The starting design is a nanobody modelled against PhoE, a broad specificity phosphatase from Pseudomonadota.

Target sequence: MGQIYLVRHGQASFGAANYDHLSTLGFEQARLLGQWFANSRQTFNRVVCGGMVRHRQTADTCFSELPRALLADTEWITDPGFAEFDHVEVLVKHCPEFADPVRFKAYVANHPEPKRAFEHTFVAGMQRWMGGELDHDYTESWSGFQERCVGALERVAASAEPGDSTIVFTSGGVISAICKHLLDLPAQKSLELNWSIANCSVTKLQHRPGKTSLNYLNNYAHLEWLGEANSVTYR

Starting nanobody: QVQLQESGGGLVQPGGSLRLSCAASGTIDEFDAMGWYRQAPGKERELVASILMGALIVYAESVEGRFTISRDNVKNTLYLQMNSLKPEDTAMYYCRDIFGDSWGQGTQVTVSS

Backbone model:
């Protein structure tokens, strides 16, 4: 029996041109997760990062809090199969006006609650991507993303030895896709789950040959116990 | 709520350059939109440049190729590099957290001989 821990990266920040970077709060979230693992004496013999900077930063910060005795013989792997989907492409293929400054300014001016309007527009873009009829518009289709995420999980599971504990630093869309696969969720329910997965939350899976099952989902007790009042975020 | 403070404005001759800075404090959502606006005397504020979702950058046609929006993640600061300045660029320049509807106090840019 092996264990797989899926961690959503810490909160991402407003930053460099590619913007793949944790916020100050994101680093704090990862630090608190590391303290939680250290206090519970949880060990891991493999660390998998999804290939994004925010995944690595979350991993490095989390593991900086663990005593060296808990890190013995830990293997570090990068698997891009755990990388998030392209949010900007999903938005812009649905609503090209966000790439046009005149139309974007008009959009903001014409909505008294532009953040809420943007969020509804983005959800519609997600549903367009998930629909499948327009797959040719996208670099990666929604079904292709699903297959990639499940494939990455299967690689981790297939390479596990009995008693292995693997921790995976990844993103909410990836965790949602894996949960959809394991629980046979409808597409709309996996989308709703994606919105609920907290930054630096832990989703635990148990693995034996031929069977992977969900143990717990979206655990962020370390943030509620150790963190300040606004430590739980969903971005 | 983000708190914003602009700096870097001033008087410059046509063809010159300035770099505006906007120091941001507080929590910024990764889906947020940050931007630079300007308001010339007797005109409405107009969007000059924006960054949406941390990756989608757009410019007004009048400044494209001359202005560059960027940020410094360590300093939590948004920049506007303004090159090849024209008298028409004379305005009060404002930094904005677009979806949070927060504005800075503004910094004056004056382009004249």
């Amino acid at each position: 029996m092996g264990q797989i821990y899926l961690v959503r990266h810490g909160q991402a920040s407003f930053g460099a041109a590619n913007y793949d970077h944790l916020s100050t709060l994101g680093f704090e979230q990862a630090r608190l997760l590391g303290q939680w693992f250290a206090n519970s004496r949880q060990t891991f013999n493999r660390v998998v990062c999804g290939g994004m900077v925010r995944h690595r930063q979350t991993a490095d910060t989390c593991f900086s809090e663990l005593p060296r005795a808990l890190l013995a013989d830990t293997e570090w792997i990068t698997d891009p199969g755990f990388a998030e989907f392209d949010h900007v492409e999903v938005l812009v293929k649905h609503c090209p006006e966000f790439a046009d400054p005149v139309r974007f300014k008009a959009y903001v001016a014409n909505h008294p609650e532009p953040k809420r309007a943007f969020e509804h527009t983005f959800v519609a873009g997600m549903q367009r991507w998930m629909g499948g009829e327009l797959d040719h518009d996208y670099t990666e289709s929604w079904s292709g993303f699903q297959e990639r995420c499940v494939g990455a999980l299967e690689r981790v599971a297939a390479s596990a030895e009995p008693g292995d504990s693997t921790i995976v630093f990844t993103s909410g869309g990836v965790i949602s896709a894996i949960c959809k696969h394991l629980l046979d969720l409808p597409a709309q329910k996996s989308l709703e789950l994606n919105w609920s997965i907290a930054n630096c939350s832990v989703t635990k899976l148990q693995h034996r040959p031929g069977k992977t099952s969900l143990n717990y989902l979206n655990n962020y007790a370390h943030l509620e116990w150790l963190g300040e009042a606004n430590s739980v975020t969903y971005r | 709520q983000v708190q914003l403070q602009e700096s870097g404005g001033g008087l410059v001759q046509p063809g010159g350059s300035l770099r505006l800075s906007c120091a941001a404090s507080g929590t910024i959502d990764e889906f947020d939109a940050m931007g630079w606006y300007r308001q010339a005397p007797g005109k409405e504020r107009e969007l000059v440049a924006s960054i949406l979702m941390g990756a989608l950058i757009v410019y007004a046609e009048s400044v494209e190729g001359r202005f560059t929006i960027s940020r410094d993640n360590v300093k939590n600061t948004l920049y506007l590099q303004m090159n090849s300045l024209k008298p028409e660029d004379t305005a009060m320049y404002y930094c904005r957290d677009i979806f949070g509807d927060s504005w800075g106090q503004g910094t004056q840019v004056t382009v004249s001989s």

Residues are numbered sequentially along each chain, not by an antibody scheme. All structures and binding effects here come from computation rather than experiment.

The binder sets F31 of CDR1, L52, M53 and L56 of CDR2, and F99 of CDR3 against a largely nonpolar helical surface that includes target F98, F118 and F122. Binder D29 forms salt bridges with target K115 and R235, while the framework reaches target K105 and the loop around target G15.

## Mutant 1: V58->S

Binder V58, in CDR2, rests on target A99 and P101. The V58->S variant shows essentially unchanged predicted binding. Serine keeps the P101 contact but loses A99, which suggests that valine's extra bulk adds little in this setting. The starting sequence remains the working design.

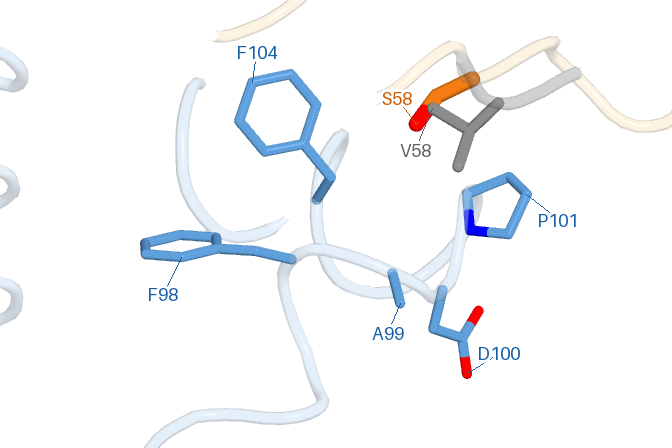
V58->S, with the old side chain gray, the new one orange, and target residues, including A99 and P101, blue. Here and below, any dashes link polar atoms that lie close in one sampled model; the discussion ignores those that don't recur across predictions.

## Mutant 2: E30->R/S50->M/A55->F

In CDR1, binder E30 lies against target R235. In CDR2, S50 grazes target F104, and A55 grazes target Y19 and V88. The model suggests that E30->R/S50->M/A55->F raises affinity, and this becomes the working design.

The binder shifts position. Its R30 hydrogen bonds to the backbone of target W195 and Y234, M50 meets target F104, and F55 covers target H87 and V88. The larger side chains probably fill the interface better, although this comparison cannot divide the credit.

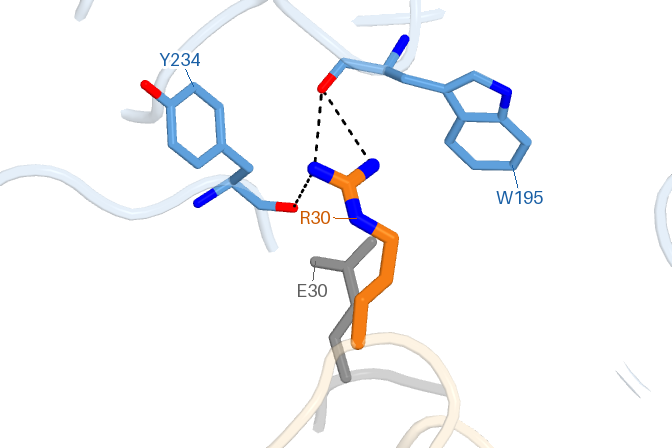
E30->R near target W195 and Y234, with the old binder superimposed on the new pose.

## Mutant 3: F55->A

F55->A removes the binder ring that covers target H87 and V88. Following this reversal, the binder is expected to bind less tightly. Alanine only brushes target N18 and V88. Because this change is made alone, it points to a real contribution from the ring, and F55 stays.

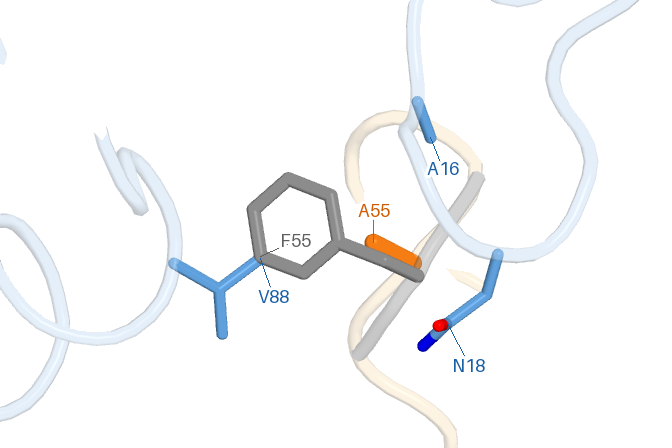
F55->A near target A16, N18 and V88, with the old binder superimposed on the new pose.

## Mutant 4: L52->P

Binder L52 sits against the rings of target F98 and F118. The L52->P variant is predicted to bind far less tightly than the working design. No reliable bound arrangement emerges, so its contacts cannot be read. Proline restricts the backbone and may distort CDR2. Leucine is retained.

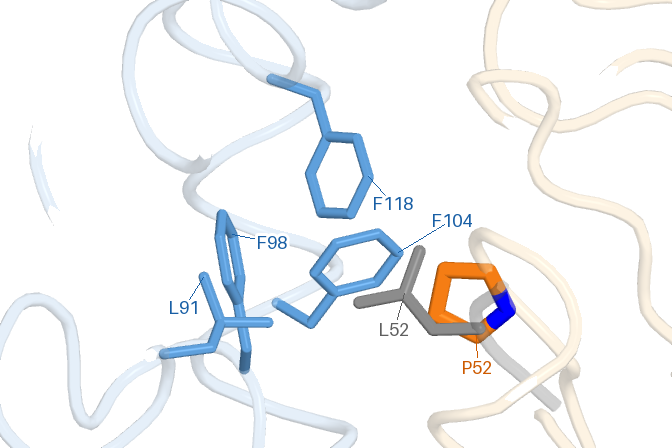
L52->P among target L91, F98, F104 and F118.

## Mutant 5: L52->W/M53->I/L56->R

Binder L52 touches target F98 and F118, M53 touches target F118 and F122, and L56 touches target V92 and F98. The L52->W/M53->I/L56->R variant shows much poorer computed binding and is set aside. The model cannot place it with confidence. Crowding or a charge on a nonpolar surface could be responsible, but no single change can be blamed.

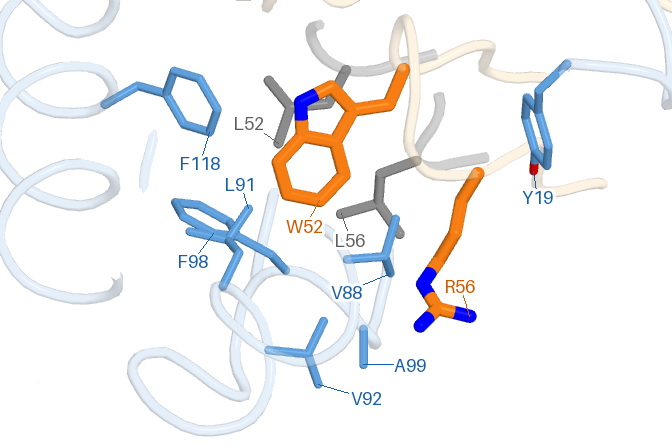
L52->W and L56->R near target V88, V92, F98 and F118.

## Mutant 6: L52->F

L52->F puts a ring where the binder's leucine meets target F98 and F118. The model suggests that this lowers affinity, so L52 stays. Phenylalanine keeps both partners and adds target F104, but binder I98 loses target V108. The rigid ring may fit less comfortably despite touching more neighbours.

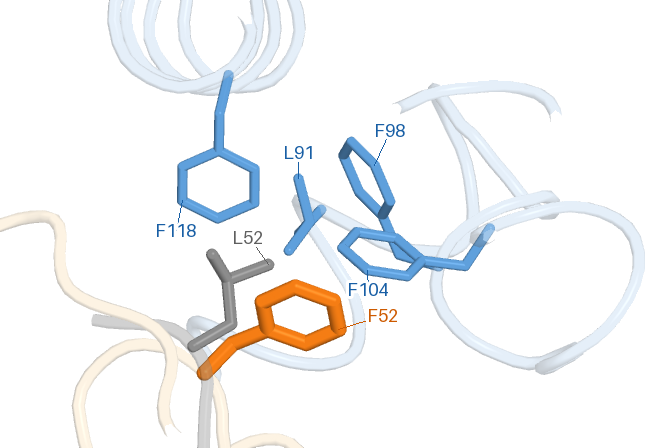
L52->F among target L91, F98, F104 and F118.

## Mutant 7: G54->D

Binder G54, in CDR2, makes only glancing contact with target F14. Following G54->D, the binder is predicted to bind more tightly, and the change is carried forward.

Aspartate lies against F14 and forms a salt bridge with target R235. Binder F55 also gains target L91, while binder R30 loses target Y234. The new charge pair is the likeliest source of the gain.

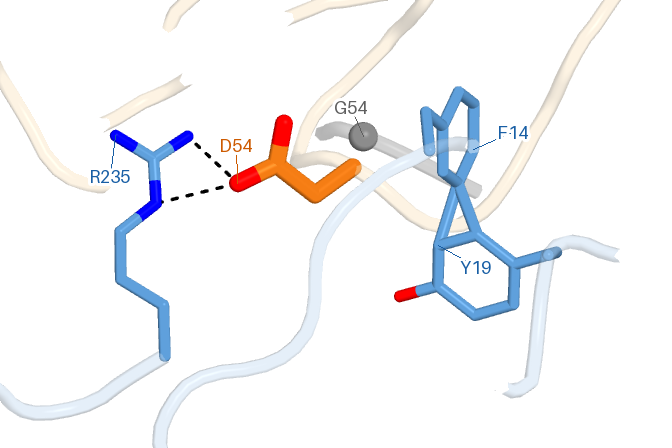
G54->D beside target F14, Y19 and R235.

## Mutant 8: R30->K

Binder R30 leans on target W195 and hydrogen bonds to its backbone. In the model, the R30->K variant binds about as tightly as the working design. Lysine still touches W195 but lacks the hydrogen bond, implying that this bond is dispensable. The working design keeps R30.

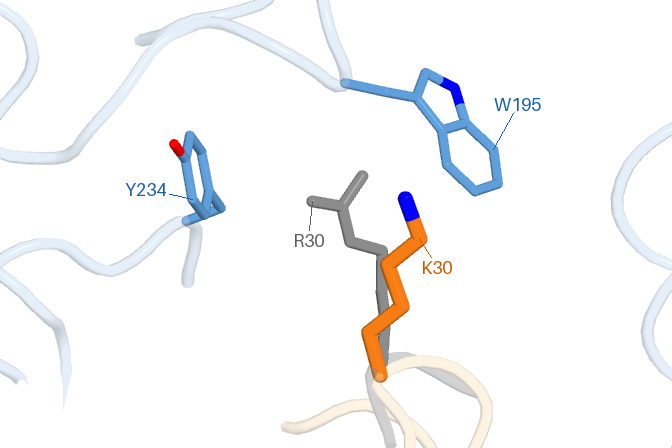
R30->K beside target W195 and Y234.

## Mutant 9: V58->S

V58->S returns, now with binder V58 touching target A99, D100 and P101. The variant shows better predicted binding and becomes the working design.

Serine retains A99 and P101. Elsewhere, binder A33 and L52 gain target F104, and binder L56 gains target L91. The smaller side chain may let the altered interface settle closer. Since the same change is neutral in mutant 1, its value appears to depend on the surrounding sequence.

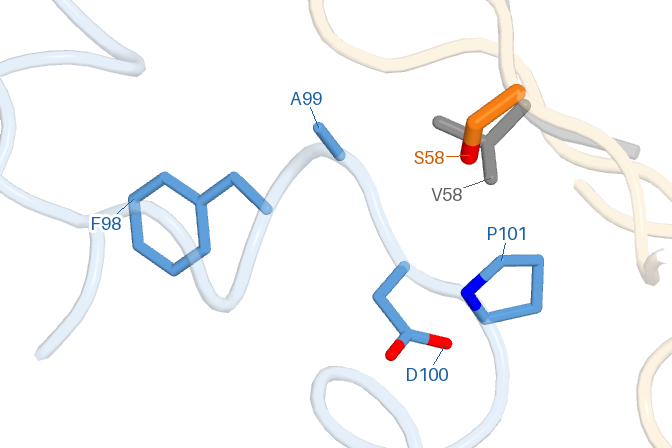
V58->S near target F98, A99, D100 and P101.

## Mutant 10: L52->G

Binder L52 now contacts target F98, F104 and F118. The model suggests that L52->G leaves affinity far lower than before, and the change is dropped. Glycine holds no steady contact, and binder F31, A33 and F55 lose some packing too. Together with the proline and phenylalanine results, this suggests that leucine's size and shape suit this aromatic cluster.

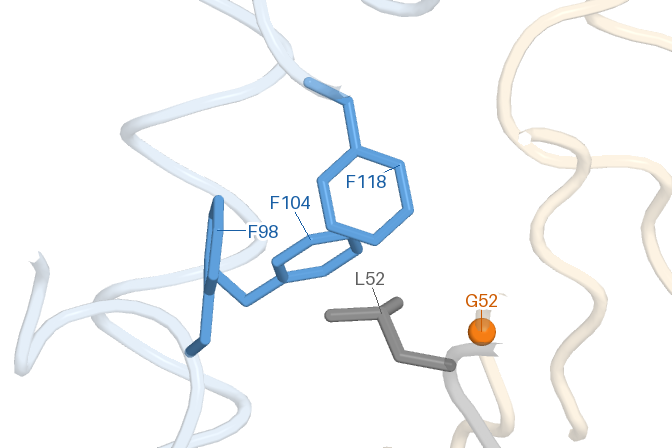
L52->G among target F98, F104 and F118.

## Mutant 11: D29->S

Binder D29 forms a salt bridge with target K115 but also lies near the negatively charged target E119. Following D29->S, the binder is expected to bind about as tightly as before. Serine hydrogen bonds to K115, so weaker attraction may be offset by relief from repulsion. D29 remains.

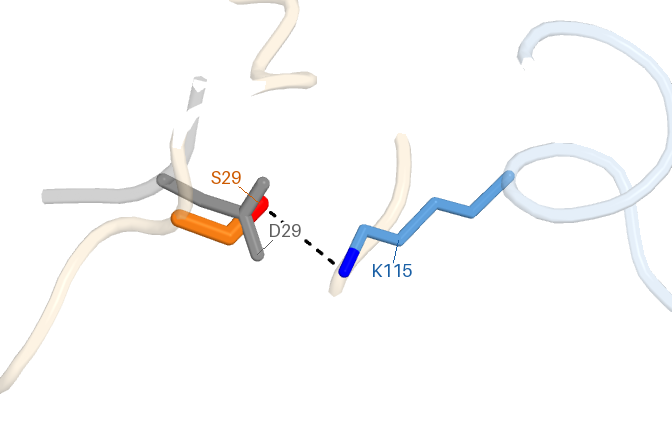
D29->S beside target K115.

## Mutant 12: I51->V

Binder I51, in CDR2, touches target F14. The I51->V variant is predicted to bind about as tightly as the working design. The shorter valine has no persistent target contact, suggesting that this contact with F14 matters little. I51 is kept.

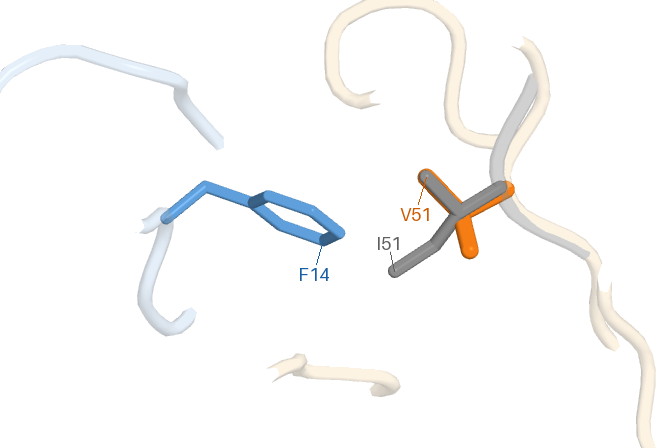
I51->V beside target F14.

## Mutant 13: L56->K

Binder L56 nestles against target V88, L91 and F98. The L56->K variant shows far poorer modelled binding and is discarded. Lysine touches V88 and hydrogen bonds to the F98 backbone, but no longer packs with L91 or F98. Binder R45 also loses its hydrogen bond to target K105. A charged side chain probably suits this hydrophobic patch poorly.

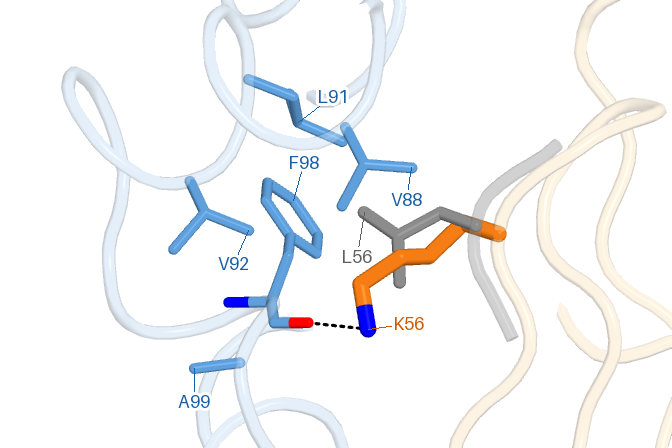
L56->K among target V88, L91, V92 and F98.

## Mutant 14: Y59->V

Binder Y59, in CDR2, scarcely reaches target P101. The model suggests that Y59->V leaves affinity about where it was. Valine likewise only skims P101, as expected of a peripheral position, and the working design is unchanged.

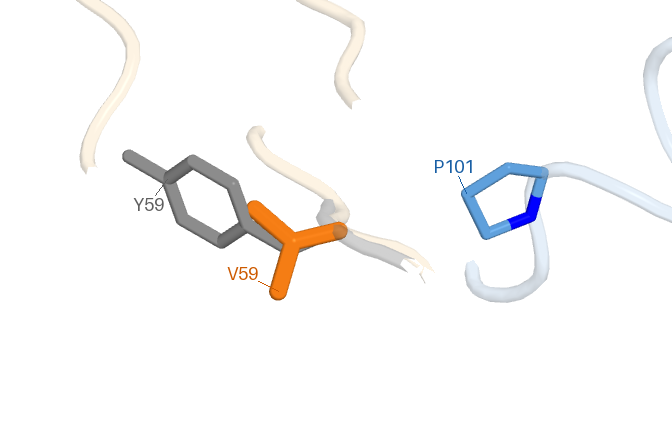
Y59->V near target P101.

## Mutant 15: L56->P

L56->P replaces the binder leucine that contacts target V88, L91 and F98. Following this change, the binder is predicted to bind much less tightly, so L56 stays.

The binder moves, and the backbone of its P56 hydrogen bonds to target K105, while binder A33, R45 and L47 lose contacts. Like lysine, proline seems unable to replace leucine's nonpolar packing, and it may also bend the loop.

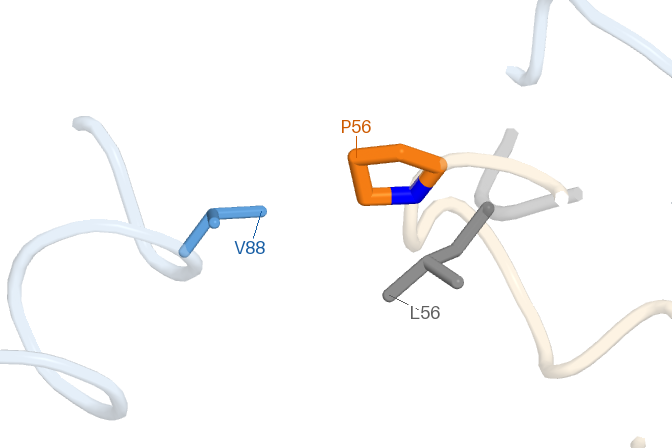
L56->P with target V88, the old binder superimposed on the new pose.

## Mutant 16: I98->L

Binder I98, in CDR3, touches target F104 and V108. The I98->L variant is computed to bind more tightly than the working design and is adopted. Leucine keeps F104, while binder F99 takes over V108 and framework residue Y37 meets target K105. Moving the side chain's branch point may help these neighbours fit.

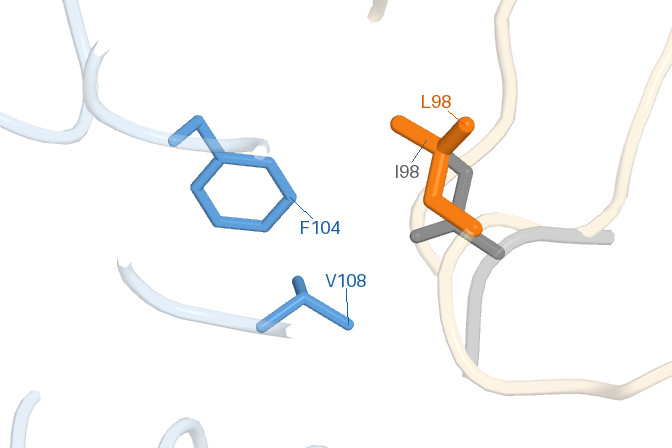
I98->L beside target F104 and V108.

## The final design

Mutant 16 is the best design overall, carrying E30->R/S50->M/G54->D/A55->F/V58->S/I98->L. Its predicted binding is far better than that of the start, and its interface is modelled with confidence.

Final sequence: QVQLQESGGGLVQPGGSLRLSCAASGTIDRFDAMGWYRQAPGKERELVAMILMDFLISYAESVEGRFTISRDNVKNTLYLQMNSLKPEDTAMYYCRDLFGDSWGQGTQVTVSS

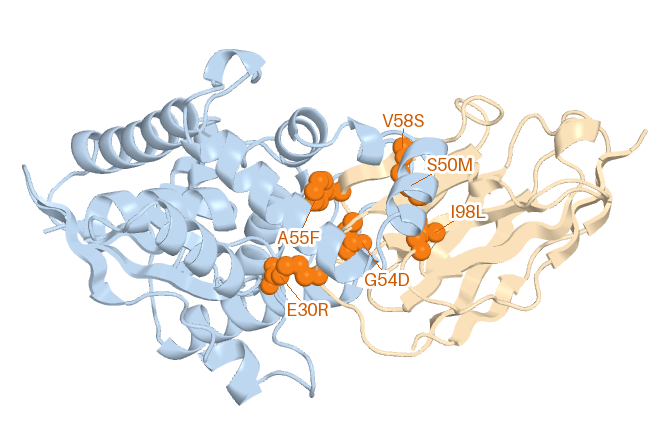
The final complex, with the target pale blue, the binder pale orange, and side chains that differ from the start as orange spheres.

## What this target wants

The predictions favor a closely fitted hydrophobic surface against the target's helices. Binder L52 addresses target F98, F104 and F118, binder L56 adjoins F98, and the ring of binder F55 covers target H87, V88 and L91. Binder F31, M50, M53 and F99 extend this surface, though none is tested alone.

Around this core, the model prefers aspartate at binder position 54 to pair with target R235, leucine at binder 98, and serine at binder 58 once the earlier changes are in place. Binder positions 29, 30, 51 and 59 tolerate the single changes tried. The predictions argue against glycine, proline or phenylalanine at 52, lysine or proline at 56, and trimming 55 back to alanine.